# Side-chain edits in a minibinder against a lipocalin-like protein

The site on this lipocalin-like domain-containing protein from Flavobacteriaceae posed a mixed chemical problem. Built mostly from loops, it placed acidic side chains and exposed backbone among isoleucines, tyrosines and cysteines, so a binder had to cover nonpolar surface while accommodating the polar groups around it. The starting design was an 84-residue minibinder that faced the site with two helices.

Target sequence: MKYKYCFLLLFLILINCAKSNEPIVSNETLIVGKWELTEAYISAGGPQYWIDVENGHDIDFLENVTFSSSRFTECTTGTFSIIENKLLLKYNCQDFNSEYENEQGYITYDLEFYSDYFIVSPTSGPICIEGCSYKYQKK

Starting binder sequence: NREERVYRRWEEFLREKYRFVRQEVFKIKEKDPEEAIRFLEEAKENLKREAEHYARKQNAAELARRMLELVDELFDELLDELLQ

Computed backbone of the complex, before any changes:
Amino acid sequence: MKYKYCFLLLFLILINCAKSNEPIVSNETLIVGKWELTEAYISAGGPQYWIDVENGHDIDFLENVTFSSSRFTECTTGTFSIIENKLLLKYNCQDFNSEYENEQGYITYDLEFYSDYFIVSPTSGPICIEGCSYKYQKK
Amino acid sequence: NREERVYRRWEEFLREKYRFVRQEVFKIKEKDPEEAIRFLEEAKENLKREAEHYARKQNAAELARRMLELVDELFDELLDELLQ
């Protein structure tokens, strides 16, 4: 009877499935909640590294695909979407223009999502040609 | 007007990056004051490249001098503070 080999195979499959430290496929539901900017990636001509951010701004993503954020004092609200590992933000204040928007009016990022933090890297706007990545922690 | 909005956004970006750099420079200084100066100078050079890039992308070459002057002002002050 070969049942002990079946148990061994099941055990090996469970062990192999138990550990992952890779980005999670994200969506508008998984990012819901309050997040704080806590780290910024900087390049200073040599070693590249993450530094701690004191008094980082907040983002609060809501279930109705709206957000609030303290990043810009002129406009604190808007809508968001997540498409194929990109985060898109559209601020909704009249006459607000942050200068980071693409031609369609979205601020866009590449998004790396983890269970208790995410990293964004700007993909729209004219600033930031080197090492602009930001880490947000779940509050 | 557009030029004033473009410059204001640069100023906001630069002051945010300056705050991050300032935090790090003083942490480095506790261990290696000469490395803190090198880090400051390299961050300054990076932000001067960013200013030139932004001015080109915004078709606002006339603002480049003002934007670079702000980098120099902030980072020269920081260097003075670091050397106290």
């Amino acid at each position: 009877m070969k049942y002990k080999y079946c148990f061994l195979l099941l055990f090996l499959i469970l062990i192999n499935c138990a550990k992952s430290n890779e980005p999670i496929v994200s969506n508008e539901t998984l990012i819901v909640g309050k997040w704080e900017l806590t780290e910024a990636y900087i390049s200073a001509g040599g070693p590249q590294y993450w530094i701690d951010v004191e008094n980082g701004h907040d983002i609060d993503f809501l279930e109705n695909v709206t957000f609030s954020s303290s990043r810009f004092t002129e406009c604190t609200t808007g809508t968001f979407s997540i498409i194929e590992n990109k985060l898109l933000l559209k601020y909704n204040c009249q006459d607000f223009n942050s200068e980071y928007e693409n031609e369609q009016g979205y601020i866009t990022y590449d998004l790396e999502f983890y269970s208790d933090y995410f990293i964004v890297s700007p993909t729209s706007g004219p600033i930031c040609i080197e090492g602009c990545s930001y880490k947000y922690q779940k509050k | 007007n557009r030029e004033e909005r473009v410059y204001r956004r640069w100023e906001e970006f630069l002051r945010e990056k300056y705050r991050f750099v300032r935090q790090e420079v003083f942490k480095i200084k506790e261990k290696d004051p000469e490395e803190a100066i090198r880090f400051l100078e390299e961050a300054k050079e990076n932000l001067k490249r960013e200013a030139e890039h932004y001015a080109r992308k915004q078709n606002a070459a006339e603002l480049a001098r003002r934007m670079l002057e702000l980098v120099d002002e902030l980072f020269d002050e920081l260097l003075d503070e670091l050397l106290q």

All structures and outcomes here came from computation, and none was measured in an experiment. Each variant was compared with the parent sequence, meaning the best design up to that point.

## 1. R5Y

The R5Y variant scored below the parent sequence. In helix 1 of the binder, R5 had rested against target E99 and formed a salt bridge with it. Tyrosine cannot supply that positive charge, which may explain the decline, although the variant could not be placed reliably on the target.

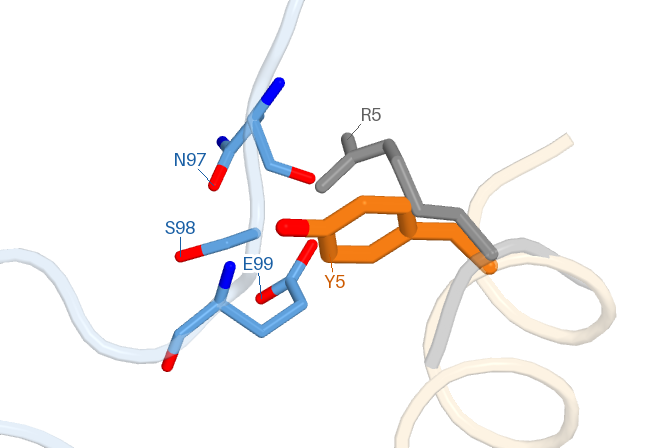
R5Y is overlaid on the parent pose, with the old side chain in gray, the new one in orange and target N97, S98 and E99 in blue. Here and below, any dashes link polar atoms that lie close in one sampled model; only those that persist from model to model count as bonds in the text.

## 2. E24Q and E42D

Together, E24Q and E42D left predicted binding about the same, and neither was kept. In helix 1, binder Q24 retained the contact with target I51 but lost the one with Y49. In helix 2, the shorter D42 still reached target A44. Both edits were conservative, consistent with the level result.

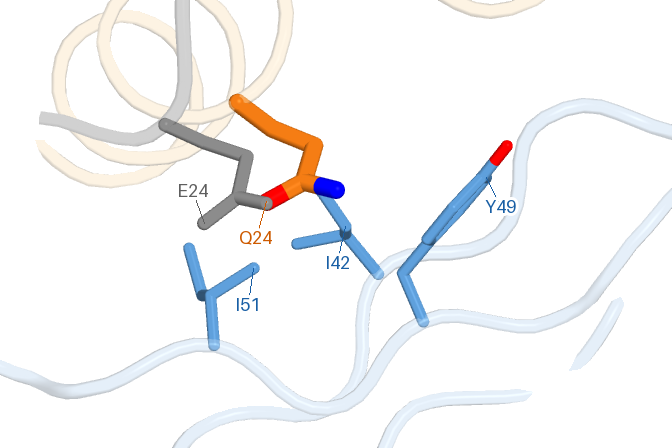
E24Q is shown beside target I42, Y49 and I51.

## 3. E50W

E50W was predicted to weaken binding. Binder E50, in helix 2, had lain against target C128 and I129 and made a hydrogen bond to the I129 backbone. A bulky indole cannot accept a hydrogen bond as a carboxylate does, a plausible cause, but the new pose was too uncertain to interpret.

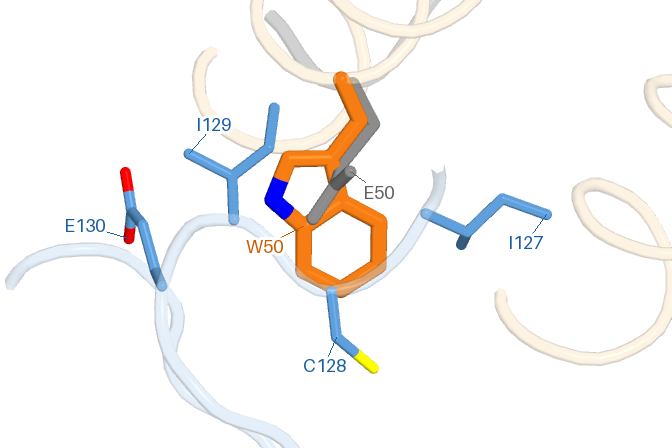
E50W is shown with target I127, C128, I129 and E130.

## 4. E16I

The calculation disfavored E16I, in helix 1. Binder E16 had no consistent target contact in the parent sequence, and the variant had no dependable pose. The contacts therefore did not explain why exchanging this acid for a branched hydrocarbon was costly.

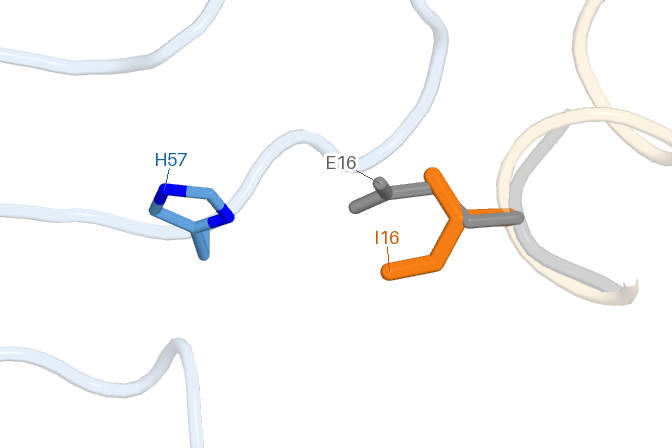
E16I is superimposed on the parent pose near target H57.

## 5. E12A

E12A was predicted to strengthen binding greatly, and the variant became the parent sequence. In helix 1, binder E12 had sat close to target E74, bringing two negative charges together. A12 instead nestled against target E99, and its backbone formed a hydrogen bond with target Y100.

Removing the repulsion and shortening the side chain probably let the helix settle against this loop. Elsewhere, binder E16 gained a hydrogen bond to target Y100, while binder R49 lost its salt bridge to target E130.

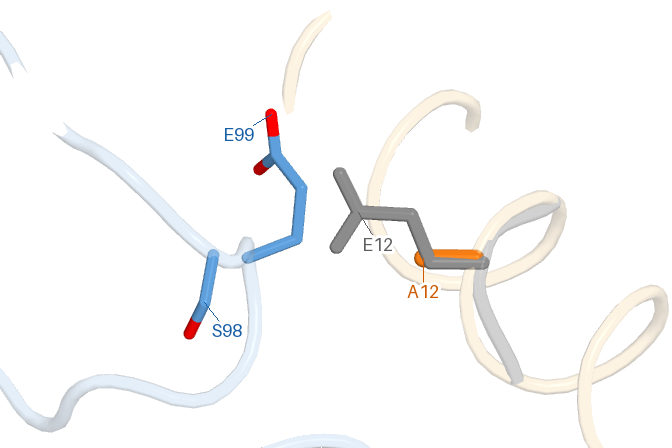
E12A is shown near target S98 and E99, with the old binder laid onto the new pose.

## 6. E16Y and E24R

Combining E16Y and E24R in helix 1 gave a poorer predicted binder. Binder E16 had by now acquired a salt bridge to target R71 alongside its hydrogen bond to Y100. Y16 traded both for packing against target R71 and Y134, and the backbone bond from binder A12 also disappeared. R24 touched target I51 as E24 had, and binder R49 regained target E130. The lost polar bonds seemed the likelier cause, though neither edit was isolated.

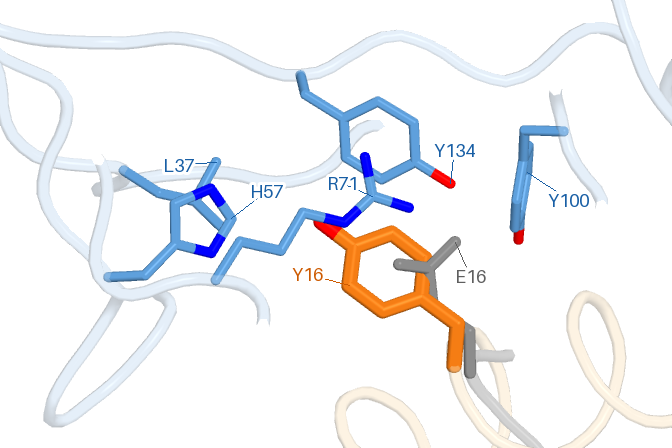
E16Y is shown among target L37, H57, R71, Y100 and Y134.

## 7. F13Y and F20K

The variant carrying F13Y and F20K scored far below the parent sequence. Both helix 1 rings had covered largely nonpolar surface: F13 lay on target P126 and C128, and F20 on target A40, I51, V53 and Y134. Burying a hydroxyl or a charge there could be costly, but no trustworthy pose emerged and the two effects could not be separated.

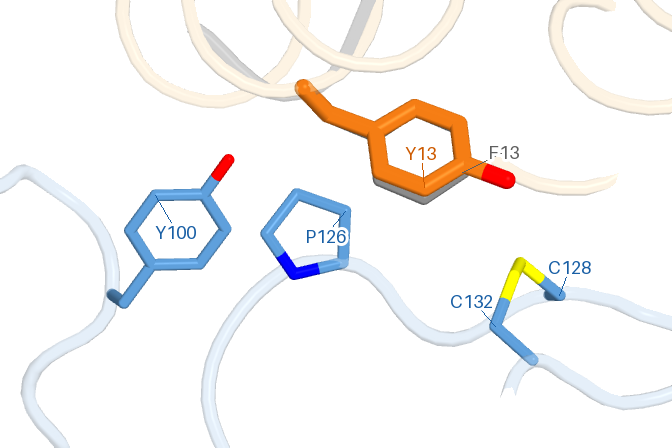
F13Y is overlaid on the parent pose with target Y100, P126, C128 and C132.

## 8. E50F

E50F was strongly disfavored by the calculation. The new helix 2 ring kept the contacts with target C128 and I129 and added I127, but the hydrogen bond to the I129 backbone was gone. Extra nonpolar contact apparently could not replace that bond, in agreement with the earlier tryptophan result.

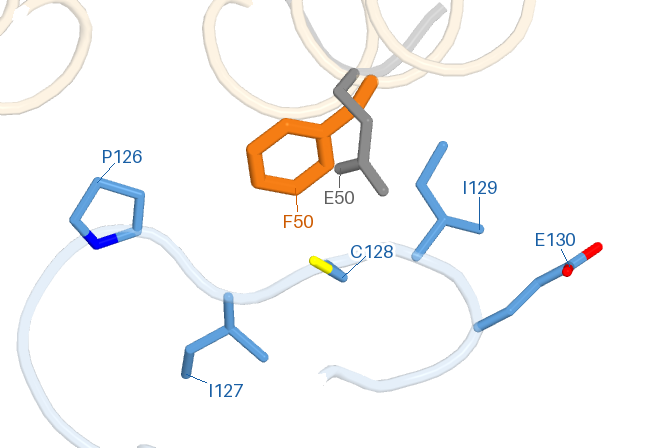
E50F is shown against the target segment from P126 to E130.

## 9. F20L and E50W

Pairing F20L with E50W was predicted to weaken binding greatly. Binder L20 held on to target I51 and V53 but no longer reached A40 or Y134. Binder W50 left target C128 and I129, moving onto P126 and bonding to the I127 backbone. The salt bridge from binder R49 to target E130 returned. Because E50W had already been disfavored alone, this result said little about leucine at position 20.

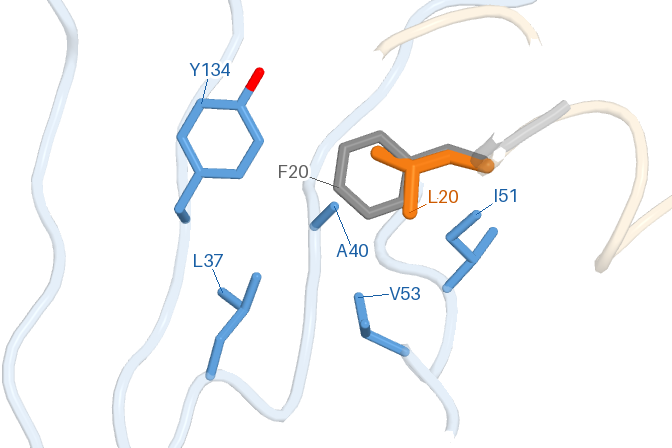
F20L is shown with target L37, A40, I51, V53 and Y134.

## 10. N46Y

N46Y produced a poorer predicted binder. In helix 2, binder N46 had contacted target A44, whereas tyrosine spread across target S43, A44 and E130. The broader contact did not itself account for the decline, although a large ring may fit awkwardly between these loops or hinder hydration of the acid.

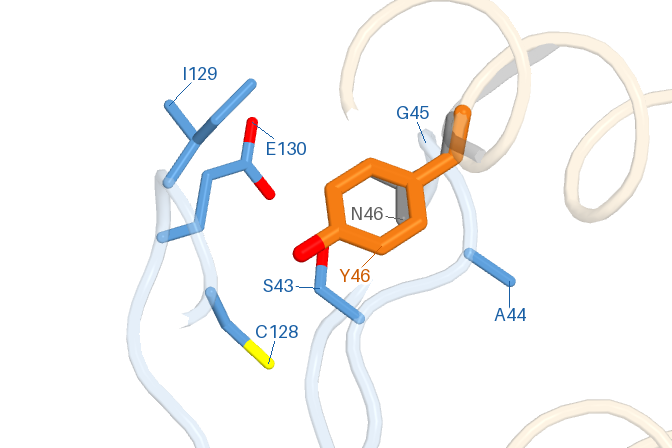
N46Y is shown between target S43 to G45 and C128 to E130.

## 11. F13L and E42L

With F13L and E42L, the variant scored far below the parent sequence. Binder L13 still met target P126 and C128, and L42 settled on target A44 where E42 had only grazed the loop. However, binder E50 lost its hydrogen bond to the target I129 backbone. Replacing the ring at position 13 may have disturbed the fit along that loop, but a contribution from E42L could not be excluded.

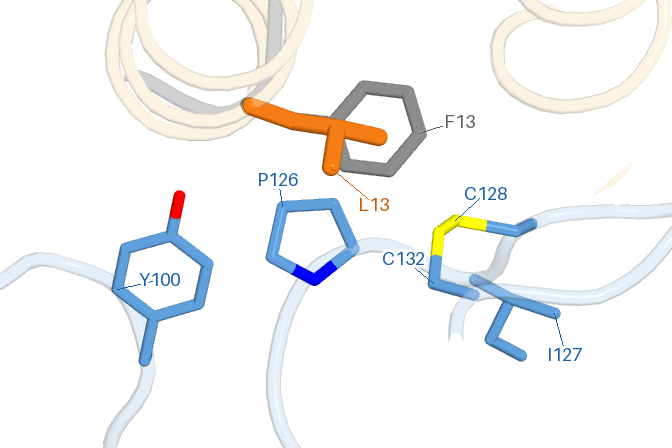
F13L is shown beside target Y100, P126, I127, C128 and C132.

## 12. E24V and E42T

E24V with E42T made a much poorer predicted binder. Binder V24 contacted target Y49 as well as I51, T42 rested on target A44, and binder R49 again paired with target E130. These gains did not explain the outcome. Valine and threonine both branch at the beta carbon and suit helices less well than glutamate, so an effect on the binder's own fold was possible.

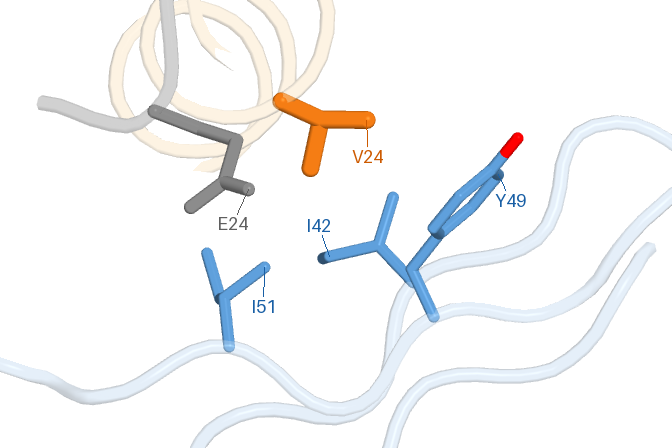
E24V is shown near target I42, Y49 and I51.

## 13. A12F and K27N

The helix 1 edits A12F and K27N were together disfavored by the calculation. Binder F12 reached target F72 and Y100 but gave up alanine's contact with E99 and its backbone bond to Y100. N27 lost the faint contacts that K27 had made with target D52 and E54.

Binder R19 gained hydrogen bonds to the backbone of target E54 and N55, and binder E24 picked up target Y49. This suggested a shifted helix, perhaps making room for the ring, though the pair did not establish which edit was responsible.

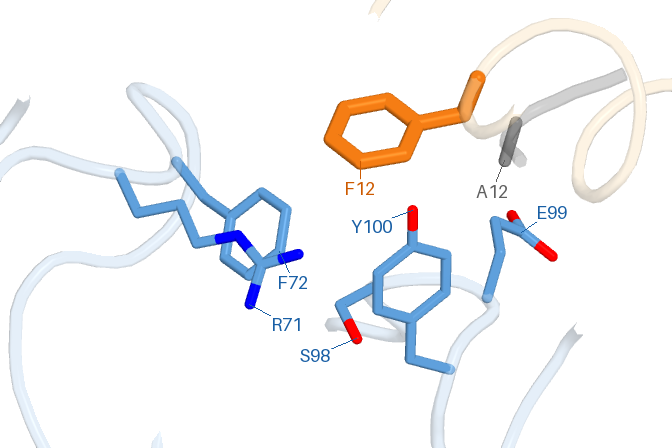
A12F is shown among target R71, F72, S98, E99 and Y100.

## 14. K17Q and F20L

K17Q and F20L together were predicted to strengthen binding, and both entered the parent sequence. In helix 1, binder Q17 preserved lysine's hydrogen bond to target Y134 while dropping its contact with C132. Binder L20 kept target A40 and V53, left I51 and Y134, and gained I42.

A neutral amide may be cheaper to bury than lysine, and leucine kept the neighboring patch nonpolar. Leucine sat differently here than in variant 9, so its fit appeared to depend on context, and the gain could be assigned only to the pair.

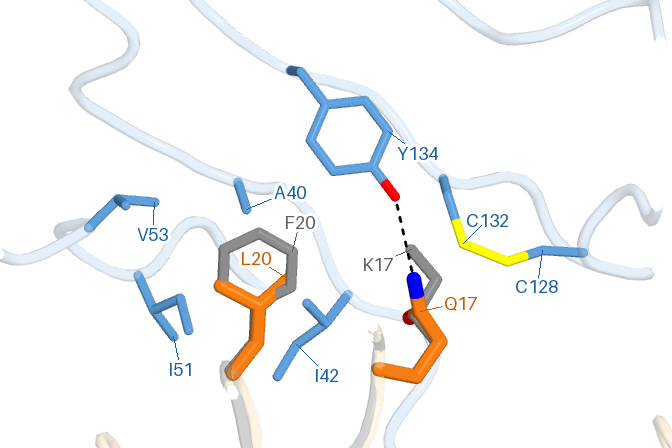
F20L and K17Q are shown with target A40, I42, I51, V53, C128, C132 and Y134.

## 15. F13W and N46H

The combination of F13W and N46H scored far below the parent sequence. Binder W13 retained target P126 and C128 and added Y100. Binder H46 retained target S43 and A44, including a hydrogen bond to the S43 backbone, and added E130. No lost contact explained the drop. Crowding by either larger side chain was one possibility, which would agree with the N46Y result.

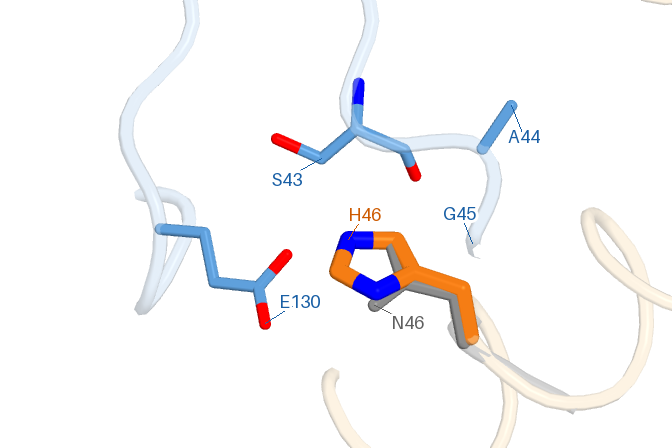
N46H is shown beside target S43, A44, G45 and E130.

## 16. E42D

On its own, E42D scored about level with the parent sequence and was not carried forward. Binder E42 had skimmed the target loop from A44 to P47, while D42 sat against A44. As in variant 2, the length of this acid seemed to matter little.

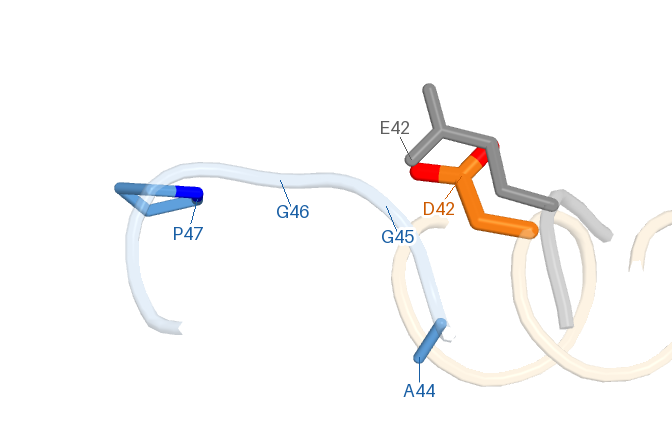
E42D is shown along target A44, G45, G46 and P47.

## 17. V21I and K27R

V21I with K27R gave a better predicted binder, and both helix 1 edits were kept. Binder I21 only brushed target I42, as valine had. R27 made a glancing contact with target Y49 in place of lysine's equally light ones with D52 and E54. Each edit enlarged a side chain while preserving its character, but such marginal contacts did not explain the gain or show which edit supplied it.

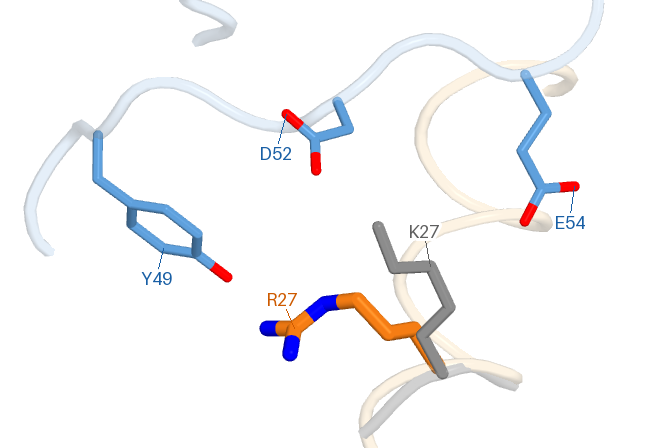
K27R is shown near target Y49, D52 and E54.

## The final design and what the predictions favored

Variant 17 was the best design overall, carrying E12A, K17Q, F20L, V21I and K27R. It scored far above the starting design, and its interface was predicted with confidence.

Final binder sequence: NREERVYRRWEAFLREQYRLIRQEVFRIKEKDPEEAIRFLEEAKENLKREAEHYARKQNAAELARRMLELVDELFDELLDELLQ

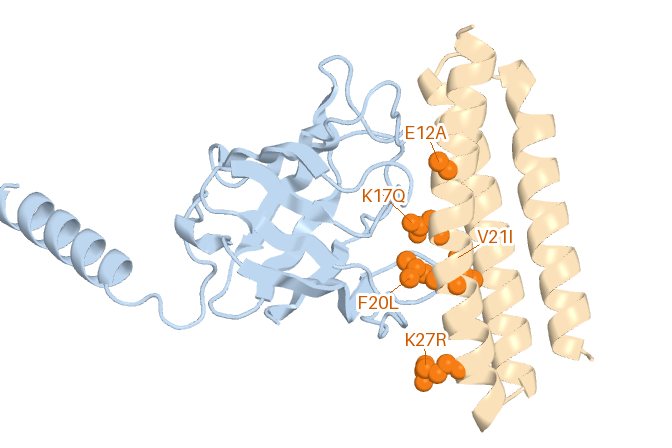
The final complex is shown with the target in pale blue, the binder in pale orange and the side chains that differ from the start as orange spheres.

Along helix 1, the predictions favored a small, uncharged residue at binder position 12, close against target E99 and Y100. They favored glutamate at 16, which bonded to target R71 and Y100, and phenylalanine at 13 over target P126 to C128, although position 13 was only ever edited in pairs. A neutral hydrogen-bonding residue at 17 and leucine at 20 were favored together, as were isoleucine at 21 and arginine at 27. Binder R8 paired with target E99, and binder R9, R19 and Q23 bonded to target backbone, but these four were never varied.

Along helix 2, the calculation preferred glutamate at binder position 50, bonded to the backbone of target I129, and a compact asparagine at 46 beside target S43 and A44. Either acid served at 42. The unedited binder residues F39, A43, H53 and Y54 completed the packing against target A44, I129 and P126.

The predictions argued against an acid next to target E74, aromatic rings at binder positions 46 and 50, and the loss of glutamate at 16. Paired edits also cast doubt on bulk at 12, charge at 20 and beta-branched residues at 24 and 42. Added contact was a poor guide, and the salt bridge from binder R49 to target E130 appeared dispensable. Overall, the predictions favored moderately sized side chains that covered the nonpolar patches while preserving hydrogen bonds to the target's loops.